# Redesigning a minibinder against a Lachnospiraceae nucleoside 2-deoxyribosyltransferase

A phenylalanine in a loop, just past strands rich in isoleucine and leucine, marks this site on nucleoside 2-deoxyribosyltransferase from Lachnospiraceae. The binder is a helical protein of 75 residues. All structures and outcomes here are computed, and none has been tested by experiment.

Target sequence: MLLSIIIAQNQELIIIKVEFDMKIFLGAPIQQVQNQDGLVMPNVKSMIEYIIETLQKEHNQVFSAHVEEEFGRVTESFSDEDICKRDYKWMNECDTYIAVFPNDAKNKMIQSAGTNVELGWATTLNKEIVLIYDFSKKQQLSKLVRGLQGIAHVKCIDLNEVMKDAHSLTQTL

Starting binder: SSAALVELLLGQSSRVTPEEAREAQRQLRDHLRGSPRVRTLEDGAELVRRAVRRQGVTDPALVEQFGAAARAALQ

In silico complex, binder last:
């Protein structure tokens, strides 16, 4: 949403056109959550869709590999190089990188090397970083991910709180 | 640069009629009141301050004036 804001400064009116919408890169595992038919597991798909819908209700632009790859349906049609170029372009364009760490069917945190690479990019590019994970499983994050707040702009949100109340996510942004 | 941004803004502000100013304030108020992030006047001010900072406004006094404009629109 681009709006004109008027302020008075030194007996002069100043107008600024302000973009209120954020660009958000939403990172979440794909390969580790695909079924035998290549589709993303239904519970992970529903969770990602819920998060995207929540962000879009706030008029944010959301970059998502899950959406672009149709939740696994067309993932194999993209070359590794094209995926990397797309994700790096999104990383450069975004205001905020959100990393989601879902749980598997055995209630264990799903690890993703791709998410960790993107966290490294976001850190170096001084992006705002939001980590969404089950806080009871904090020790399943890698040591470097747990330590990111010491060198980067990191906010953490409990996955269970996000799924319970979308406001927990939108209030943090 | 901050000087280039200010010069562009002054060029736009020199042509603002009272009617255009009232419409801009109404649109800002409607946007802020429609946002789930805005529950208090300070929430509205912070939303606007963050937005102008993202666009490269670094002067703290100017950022605060935009926050004040948000509070005024919400009242």
């Amino acid at each position: 949403m681009l709006l004109s804001i008027i302020i008075a400064q030194n007996q002069e009116l100043i107008i600024i056109k302000v973009e209120f919408d954020m660009k958000i890169f939403l990172g979440a595992p794909i390969q580790q959550v695909q079924n035998q038919d290549g589709l993303v597991m239904p519970n992970v798909k529903s969770m990602i869709e819920y998060i995207i819908e929540t962000l879009q209700k706030e008029h944010n632009q959301v970059f998502s590999a899950h959406v672009e790859e149709e939740f696994g349906r067309v993932t194999e049609s993209f070359s590794d190089e094209d995926i990397c170029k797309r994700d790096y372009k999104w990383m450069n364009e975004c205001d905020t990188y959100i990393a989601v760490f879902p749980n598997d069917a055995k209630n264990k945190m799903i690890q993703s090397a791709g998410t960790n690479v993107e966290l490294g990019w976001a850190t170096t590019l001084n992006k705002e970083i939001v980590l969404i994970y089950d806080f009871s499983k904090k020790q399943q994050l890698s040591k470097l991910v747990r330590g990111l707040q010491g060198i980067a702009h990191v906010k953490c949100i409990d996955l269970n709180e996000v799924m319970k109340d979308a406001h927990s996510l939108t209030q943090t942004l | 640069s901050s000087a280039a941004l200010v010069e562009l803004l002054l060029g736009q502000s020199s042509r603002v009629t009272p009617e255009e100013a009232r419409e801009a304030q109404r649109q800002l108020r409607d946007h802020l009141r429609g946002s789930p992030r805005v529950r208090t006047l300070e929430d509205g001010a912070e939303l606007v301050r963050r937005a102008v900072r993202r666009q490269g406004v670094t002067d703290p006094a100017l950022v605060e004036q935009f926050g004040a404009a948000a509070r005024a629109a919400l009242q």

Initially, binder helices 2 and 3 surround that phenylalanine, target F20, while helix 4 lies against target I5, I7 and I16. Each step changes the incumbent, the best binder so far, and is compared with it.

## 1. L9F

L9F leaves predicted binding about the same. Phenylalanine in helix 1 rests against target I16 as leucine does, so the ring seems only to trade one hydrophobic contact for another. Binder Q65 gains a hydrogen bond to the target A8 backbone, without evident benefit. The starting design remains the incumbent.

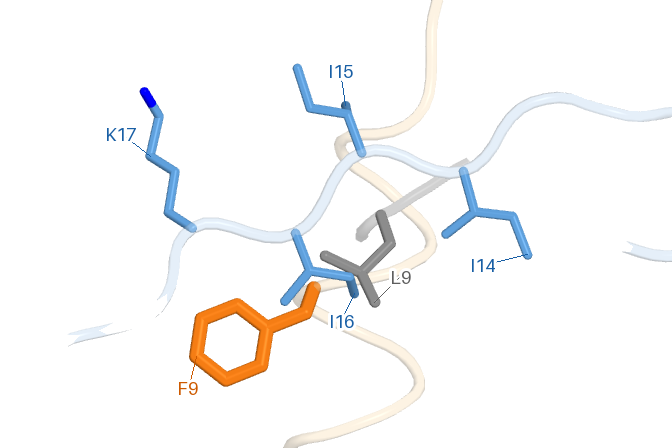
L9F near target I14, I15, I16 and K17, with the old side chain gray, the new one orange and target residues blue. Here and below, any dashes link polar atoms that lie close in one sampled model; the text goes by what most predictions agree on, which may be fewer bonds.

## 2. L9F and Q65A

Pairing L9F with Q65A is expected neither to help nor to hurt. Binder F9 now meets target L13 and I15 instead of I16. In helix 4, alanine keeps glutamine's contact with target I7, suggesting that a long polar side chain is dispensable there. Neither change is kept.

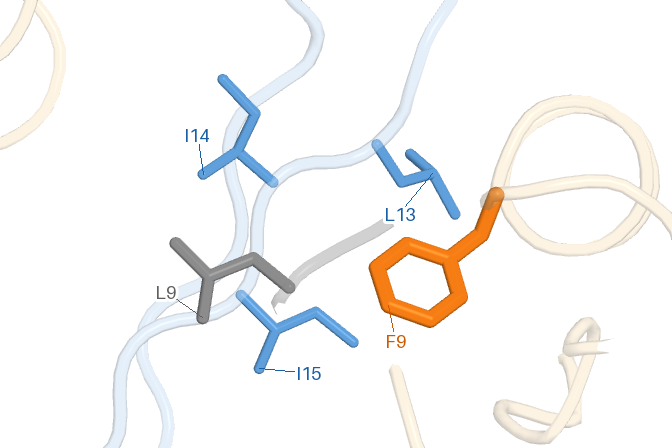
L9F near target L13, I14 and I15, with the old binder laid onto the new pose.

## 3. Q27R, H31Y and F66V

Together, Q27R, H31Y and F66V are predicted to improve binding. In helix 2, arginine lies against target L3, which glutamine only grazes, plausibly using its longer hydrocarbon stem. Tyrosine retains histidine's contacts with target M1, L3 and F20, offering this nonpolar patch a larger ring. Valine in helix 4 keeps target I5 but gives up I7 and I16, and binder L62 takes up the I16 contact. Credit cannot be divided, and all three changes carry forward.

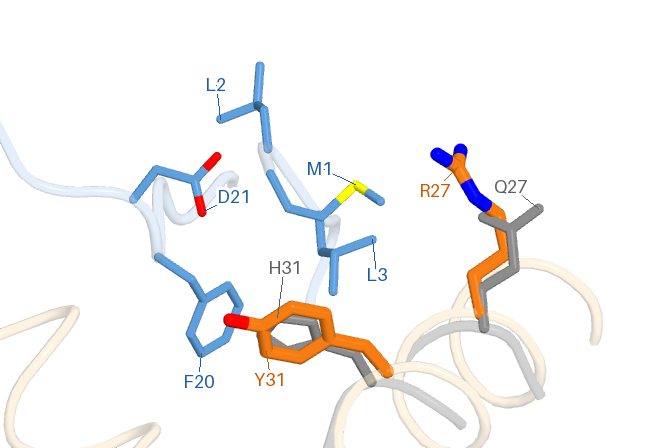
H31Y and Q27R near target M1, L2, L3, F20 and D21.

## 4. V16W, A24Y, Y31M and R37H

The variant with V16W, A24Y, Y31M and R37H is a far poorer predicted binder. It cannot be placed reliably, so only the old contacts offer clues. Large rings might crowd target L13 and I15, beside binder V16, or S4 and I6, beside binder A24. Methionine removes the ring next to target F20, and histidine is unlikely to preserve arginine's salt bridge to target E58. The incumbent stands.

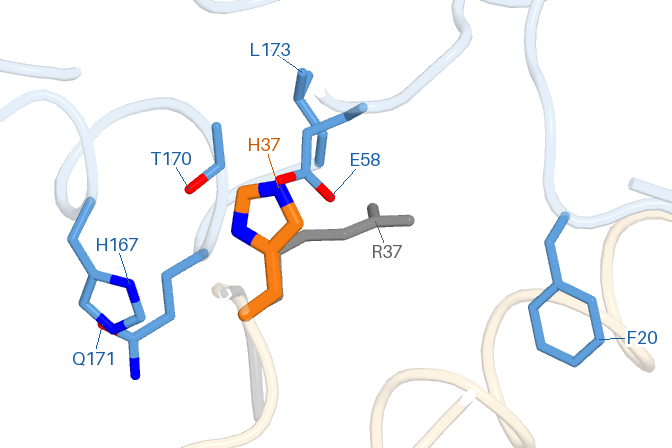
R37H laid onto the earlier pose, near target F20, E58, H167, T170, Q171 and L173.

## 5. S35T

S35T is expected to help. In the loop after helix 2, serine only brushes target E58, whereas threonine both touches and hydrogen-bonds to target H59. Binder Y31 and the G34 backbone also engage H59, and Y31 gains a hydrogen bond to target D21. The added methyl group may supply nonpolar contact while orienting the hydroxyl. This variant becomes the incumbent.

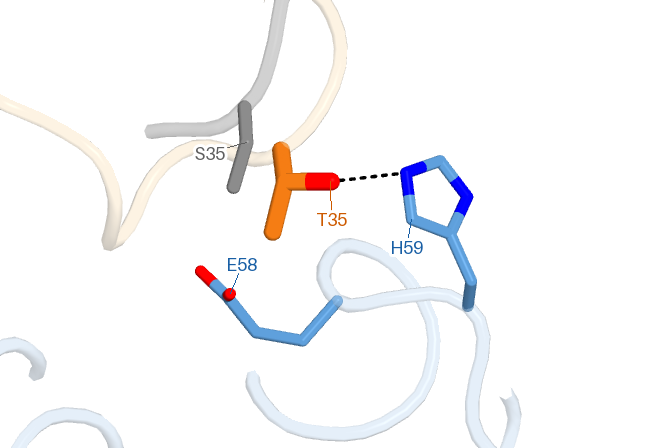
S35T near target E58 and H59.

## 6. R50K

With R50K, predicted binding holds steady. Lysine in helix 3 keeps the hydrogen bond to the target L173 backbone, though it loses arginine's packing against that residue. Both side chains put a positive charge near target K155, so any repulsion presumably persists. R50 stays.

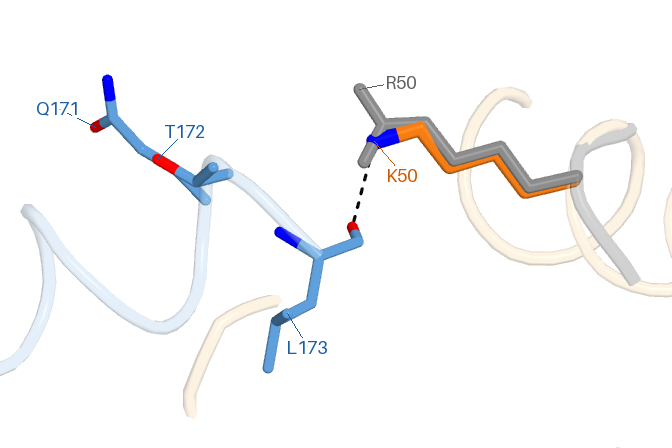
R50K near target Q171, T172 and L173.

## 7. L5A and L9F

L5A with L9F gives a comparable predicted binder. Position 5 has no lasting target contact as either residue. Binder L9 now only skims target I15 and K17, and phenylalanine finds no steady partner, so little seems to be at stake. Both changes are dropped.

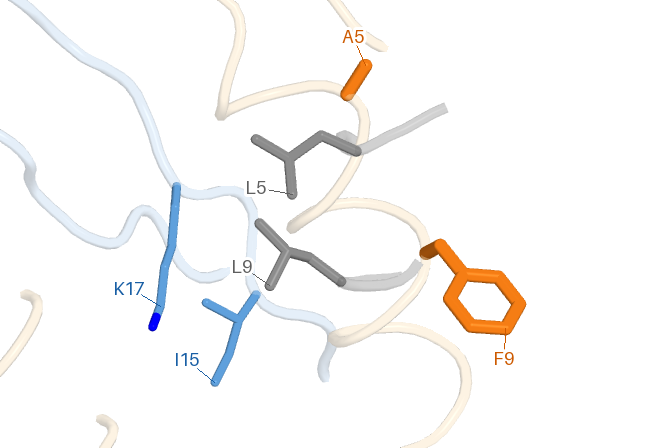
L9F and L5A near target I15 and K17.

## 8. L9I, S13T and L28Y

L9I, S13T and L28Y are jointly predicted to impair binding. Isoleucine loses binder L9's faint contacts, while threonine touches target I14 as serine does. Tyrosine in helix 2 adds target I5 to leucine's contact with F20. Elsewhere, binder L62 and Q65 lose target I16 and I7, though other contacts form. A bulky polar ring may fit this hydrophobic center poorly, but the contacts do not establish the cause. The incumbent is retained.

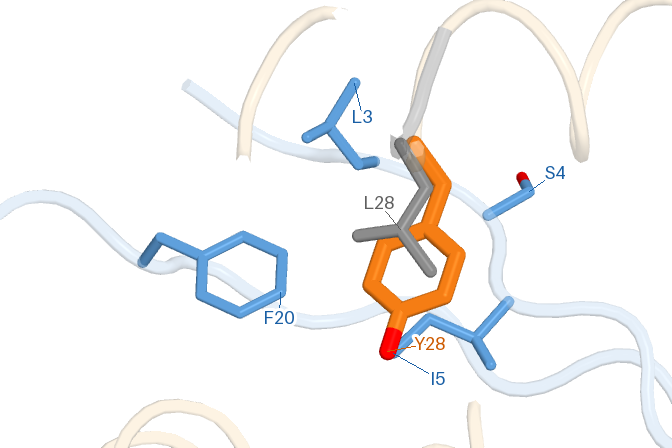
L28Y near target L3, S4, I5 and F20.

## 9. A24L, R27E and L47M

The combination of A24L, R27E and L47M is expected to hurt. Each position keeps its target partners: S4 and I6 for 24, L3 for 27, and F20 for 47. However, the binder G34 hydrogen bond to target H59 disappears, as does binder R54's contact with target D95. Added bulk at 24 or reversed charge at 27 could disturb helix 2, though neither is isolated. None is kept.

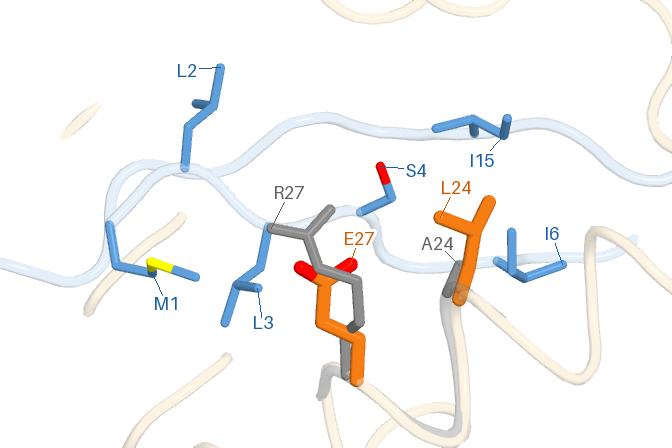
A24L and R27E near target M1, L2, L3, S4, I6 and I15.

## 10. L5A

L5A alone makes no real difference to predicted binding. Neither side chain touches the target consistently, so trimming this helix 1 residue appears to cost the interface nothing. The incumbent is unchanged.

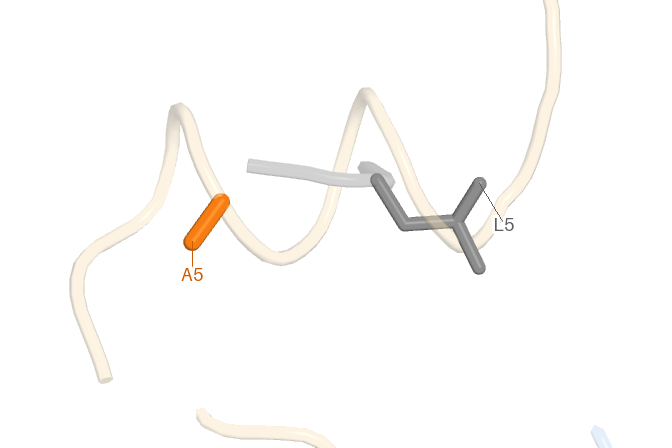
L5A, with the old binder laid onto the new pose and no target residue close enough to draw.

## 11. A4S and L5A

A4S with L5A is predicted to be neutral. Both positions lack steady target contact before and after, leaving the new serine hydroxyl without a target partner. The pair is set aside.

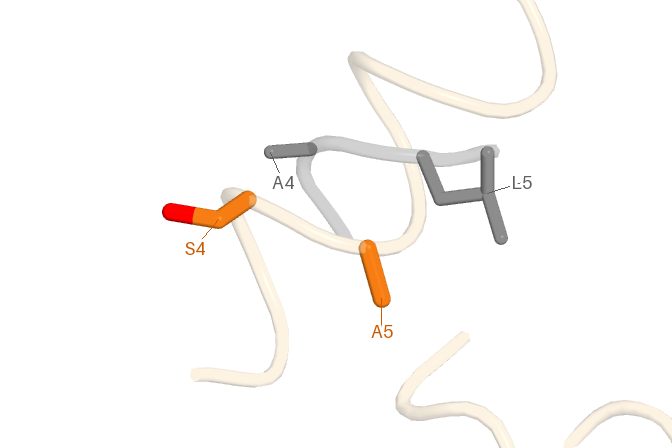
L5A and A4S, with the old binder laid onto the new pose and no target residue near enough to show.

## 12. A69R

A69R is predicted to impair binding severely, and no reliable arrangement of the complex emerges. The helix 4 alanine sits at the edge of contact with target I5, I6 and I7. A long, charged side chain probably finds neither room nor a compensating charge among these isoleucines. A69 stays.

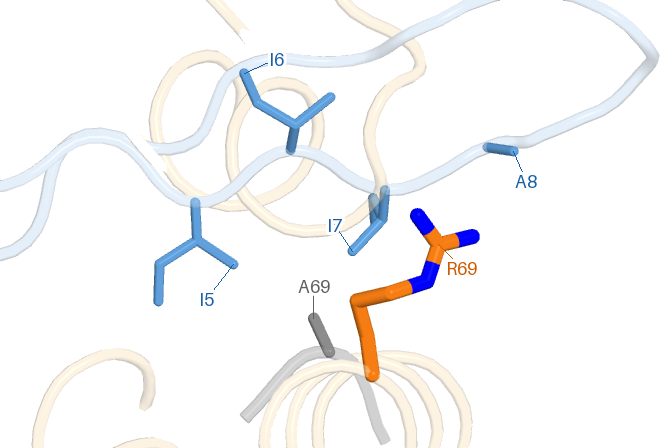
A69R laid onto the earlier pose, near target I5, I6, I7 and A8.

## 13. L5A, L8R, A21V and V66G

L5A, L8R, A21V and V66G yield a better predicted binder. Positions 5 and 8 remain without steady target contact, while the contacts of 21 with target I6 and of 66 with target I5 become marginal. The gains lie elsewhere: binder L9 forms a backbone-to-backbone hydrogen bond with target K17, V16 reaches target I14, and L28 regains target I5. Binder Q55 loses its bond to target K17, and L62 leaves target I16. Removing bulk at 66 may let the binder settle differently, but that is untested on its own. All four changes carry forward.

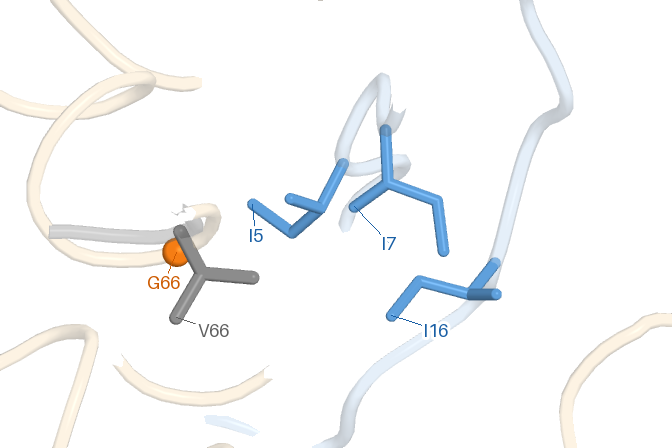
V66G near target I5, I7 and I16.

## 14. R37E

R37E is expected to hurt greatly. In the loop before helix 3, arginine touches target T170 and holds target E58 through a salt bridge and a backbone hydrogen bond. Glutamate loses all of this and merely grazes target Q61, probably because E58 repels its negative charge. The binder shifts, breaking the links from L9 to target K17 and from Y31 to target D21 and H59. R37 is retained.

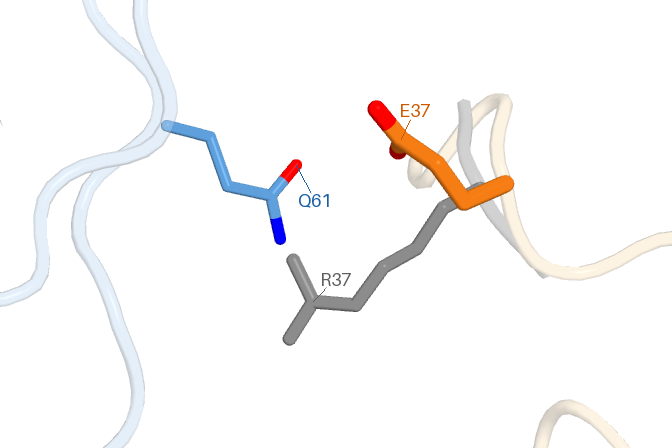
R37E near target Q61, with the old binder laid onto the new pose.

## 15. P36A, A51W, R54M and L62V

Predicted binding is much poorer with P36A, A51W, R54M and L62V, and the binder's placement becomes uncertain. In the incumbent, P36 touches target K57 and E58, A51 abuts target F20, and L62 skims target I7. Binder R54 contacts target M22 and D95 and hydrogen-bonds to the F20 backbone, which methionine's side chain cannot do. Tryptophan may also overfill the space beside F20, but no single change can be blamed. All are discarded.

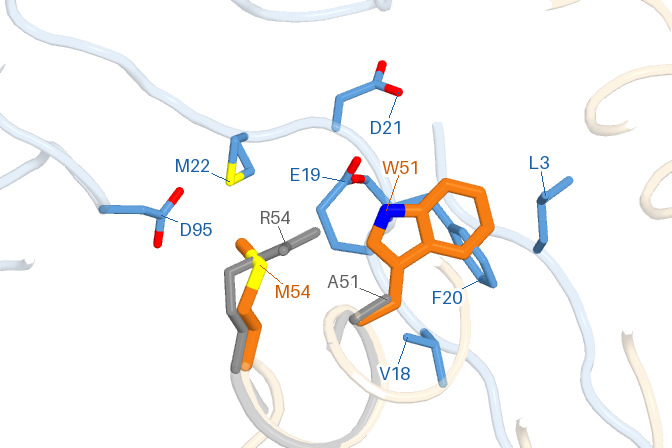
A51W and R54M laid onto the earlier pose, near target L3, V18, E19, F20, D21, M22 and D95.

## 16. L9P, V16I and T35S

L9P, V16I and T35S produce a far poorer predicted binder. Proline, which lacks a backbone NH, loses leucine's contact with target I16 and its bond to K17. Isoleucine keeps valine's contacts with target L13, I14 and I15. Serine lets go of target H59, as do binder Y31 and G34, consistent with step 5. The binder shifts, and a new salt bridge from its R39 to target D165 does not appear to compensate. The incumbent stands.

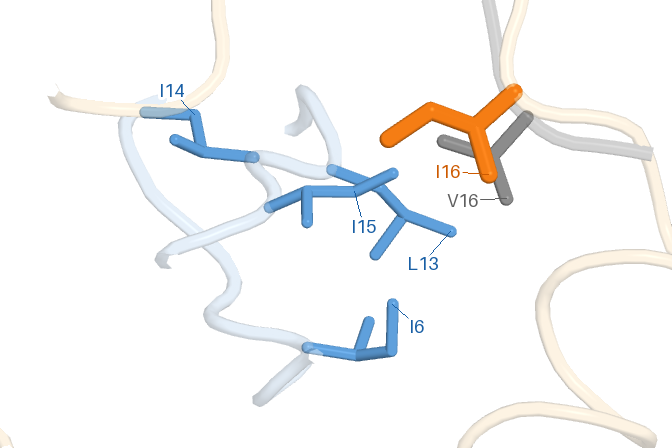
V16I near target I6, L13, I14 and I15.

## 17. S14G and Q55N

S14G with Q55N is predicted to improve binding. Glycine gives up serine's faint contact with target E12. In helix 3, the shorter asparagine preserves glutamine's contact with target V18 and its hydrogen bond to the E19 backbone. These contacts do not explain the gain, though a more flexible loop or a better-fitting amide might. Both changes are kept.

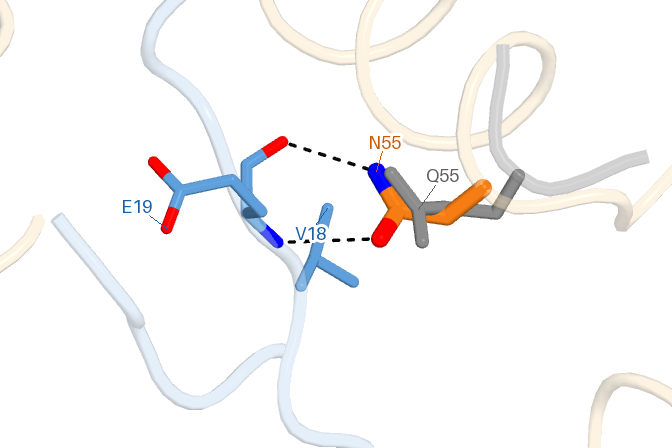
Q55N near target V18 and E19.

## The final design and what the target favors

The step 17 variant is the best overall, a far better predicted binder than the start, with a confidently modelled interface. It carries L5A, L8R, S14G, A21V, Q27R, H31Y, S35T, Q55N and V66G.

Final binder: SSAAAVERLLGQSGRVTPEEVREAQRRLRDYLRGTPRVRTLEDGAELVRRAVRRNGVTDPALVEQGGAAARAALQ

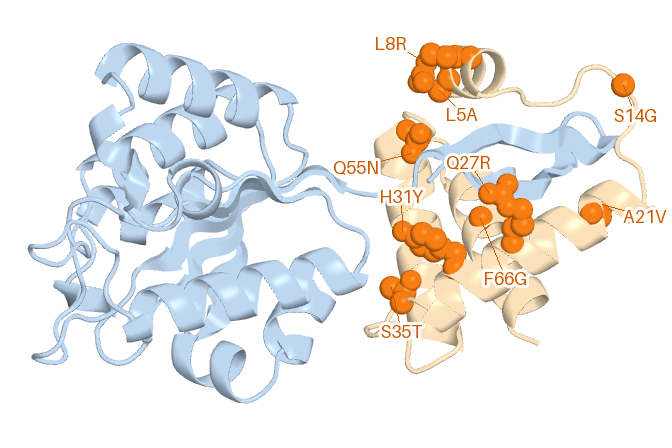
The final complex, with the target pale blue, the binder pale orange and side chains that differ from the start as orange spheres.

The predictions favor a hydrophobic enclosure for target F20, formed by binder L28, Y31, L47, V48 and A51. Along the target strands, aliphatic side chains at binder 9, 10, 16, 21 and 24 cover the isoleucines, and the backbones of L9 and G11 bond to target K17 and I15.

At the edges, the predictions favor specific polar partners: threonine at binder 35 for target H59, arginine at 37 for E58, and tyrosine at 31 for D21. Binder R54 and N55 supply hydrogen bonds to the target F20 and E19 backbones.

The clearest things to avoid are a negative charge at binder 37 and a long, charged side chain at 69. Added bulk at 24, 28 or 51 and proline at 9 are also suspect, although each appears only alongside other changes.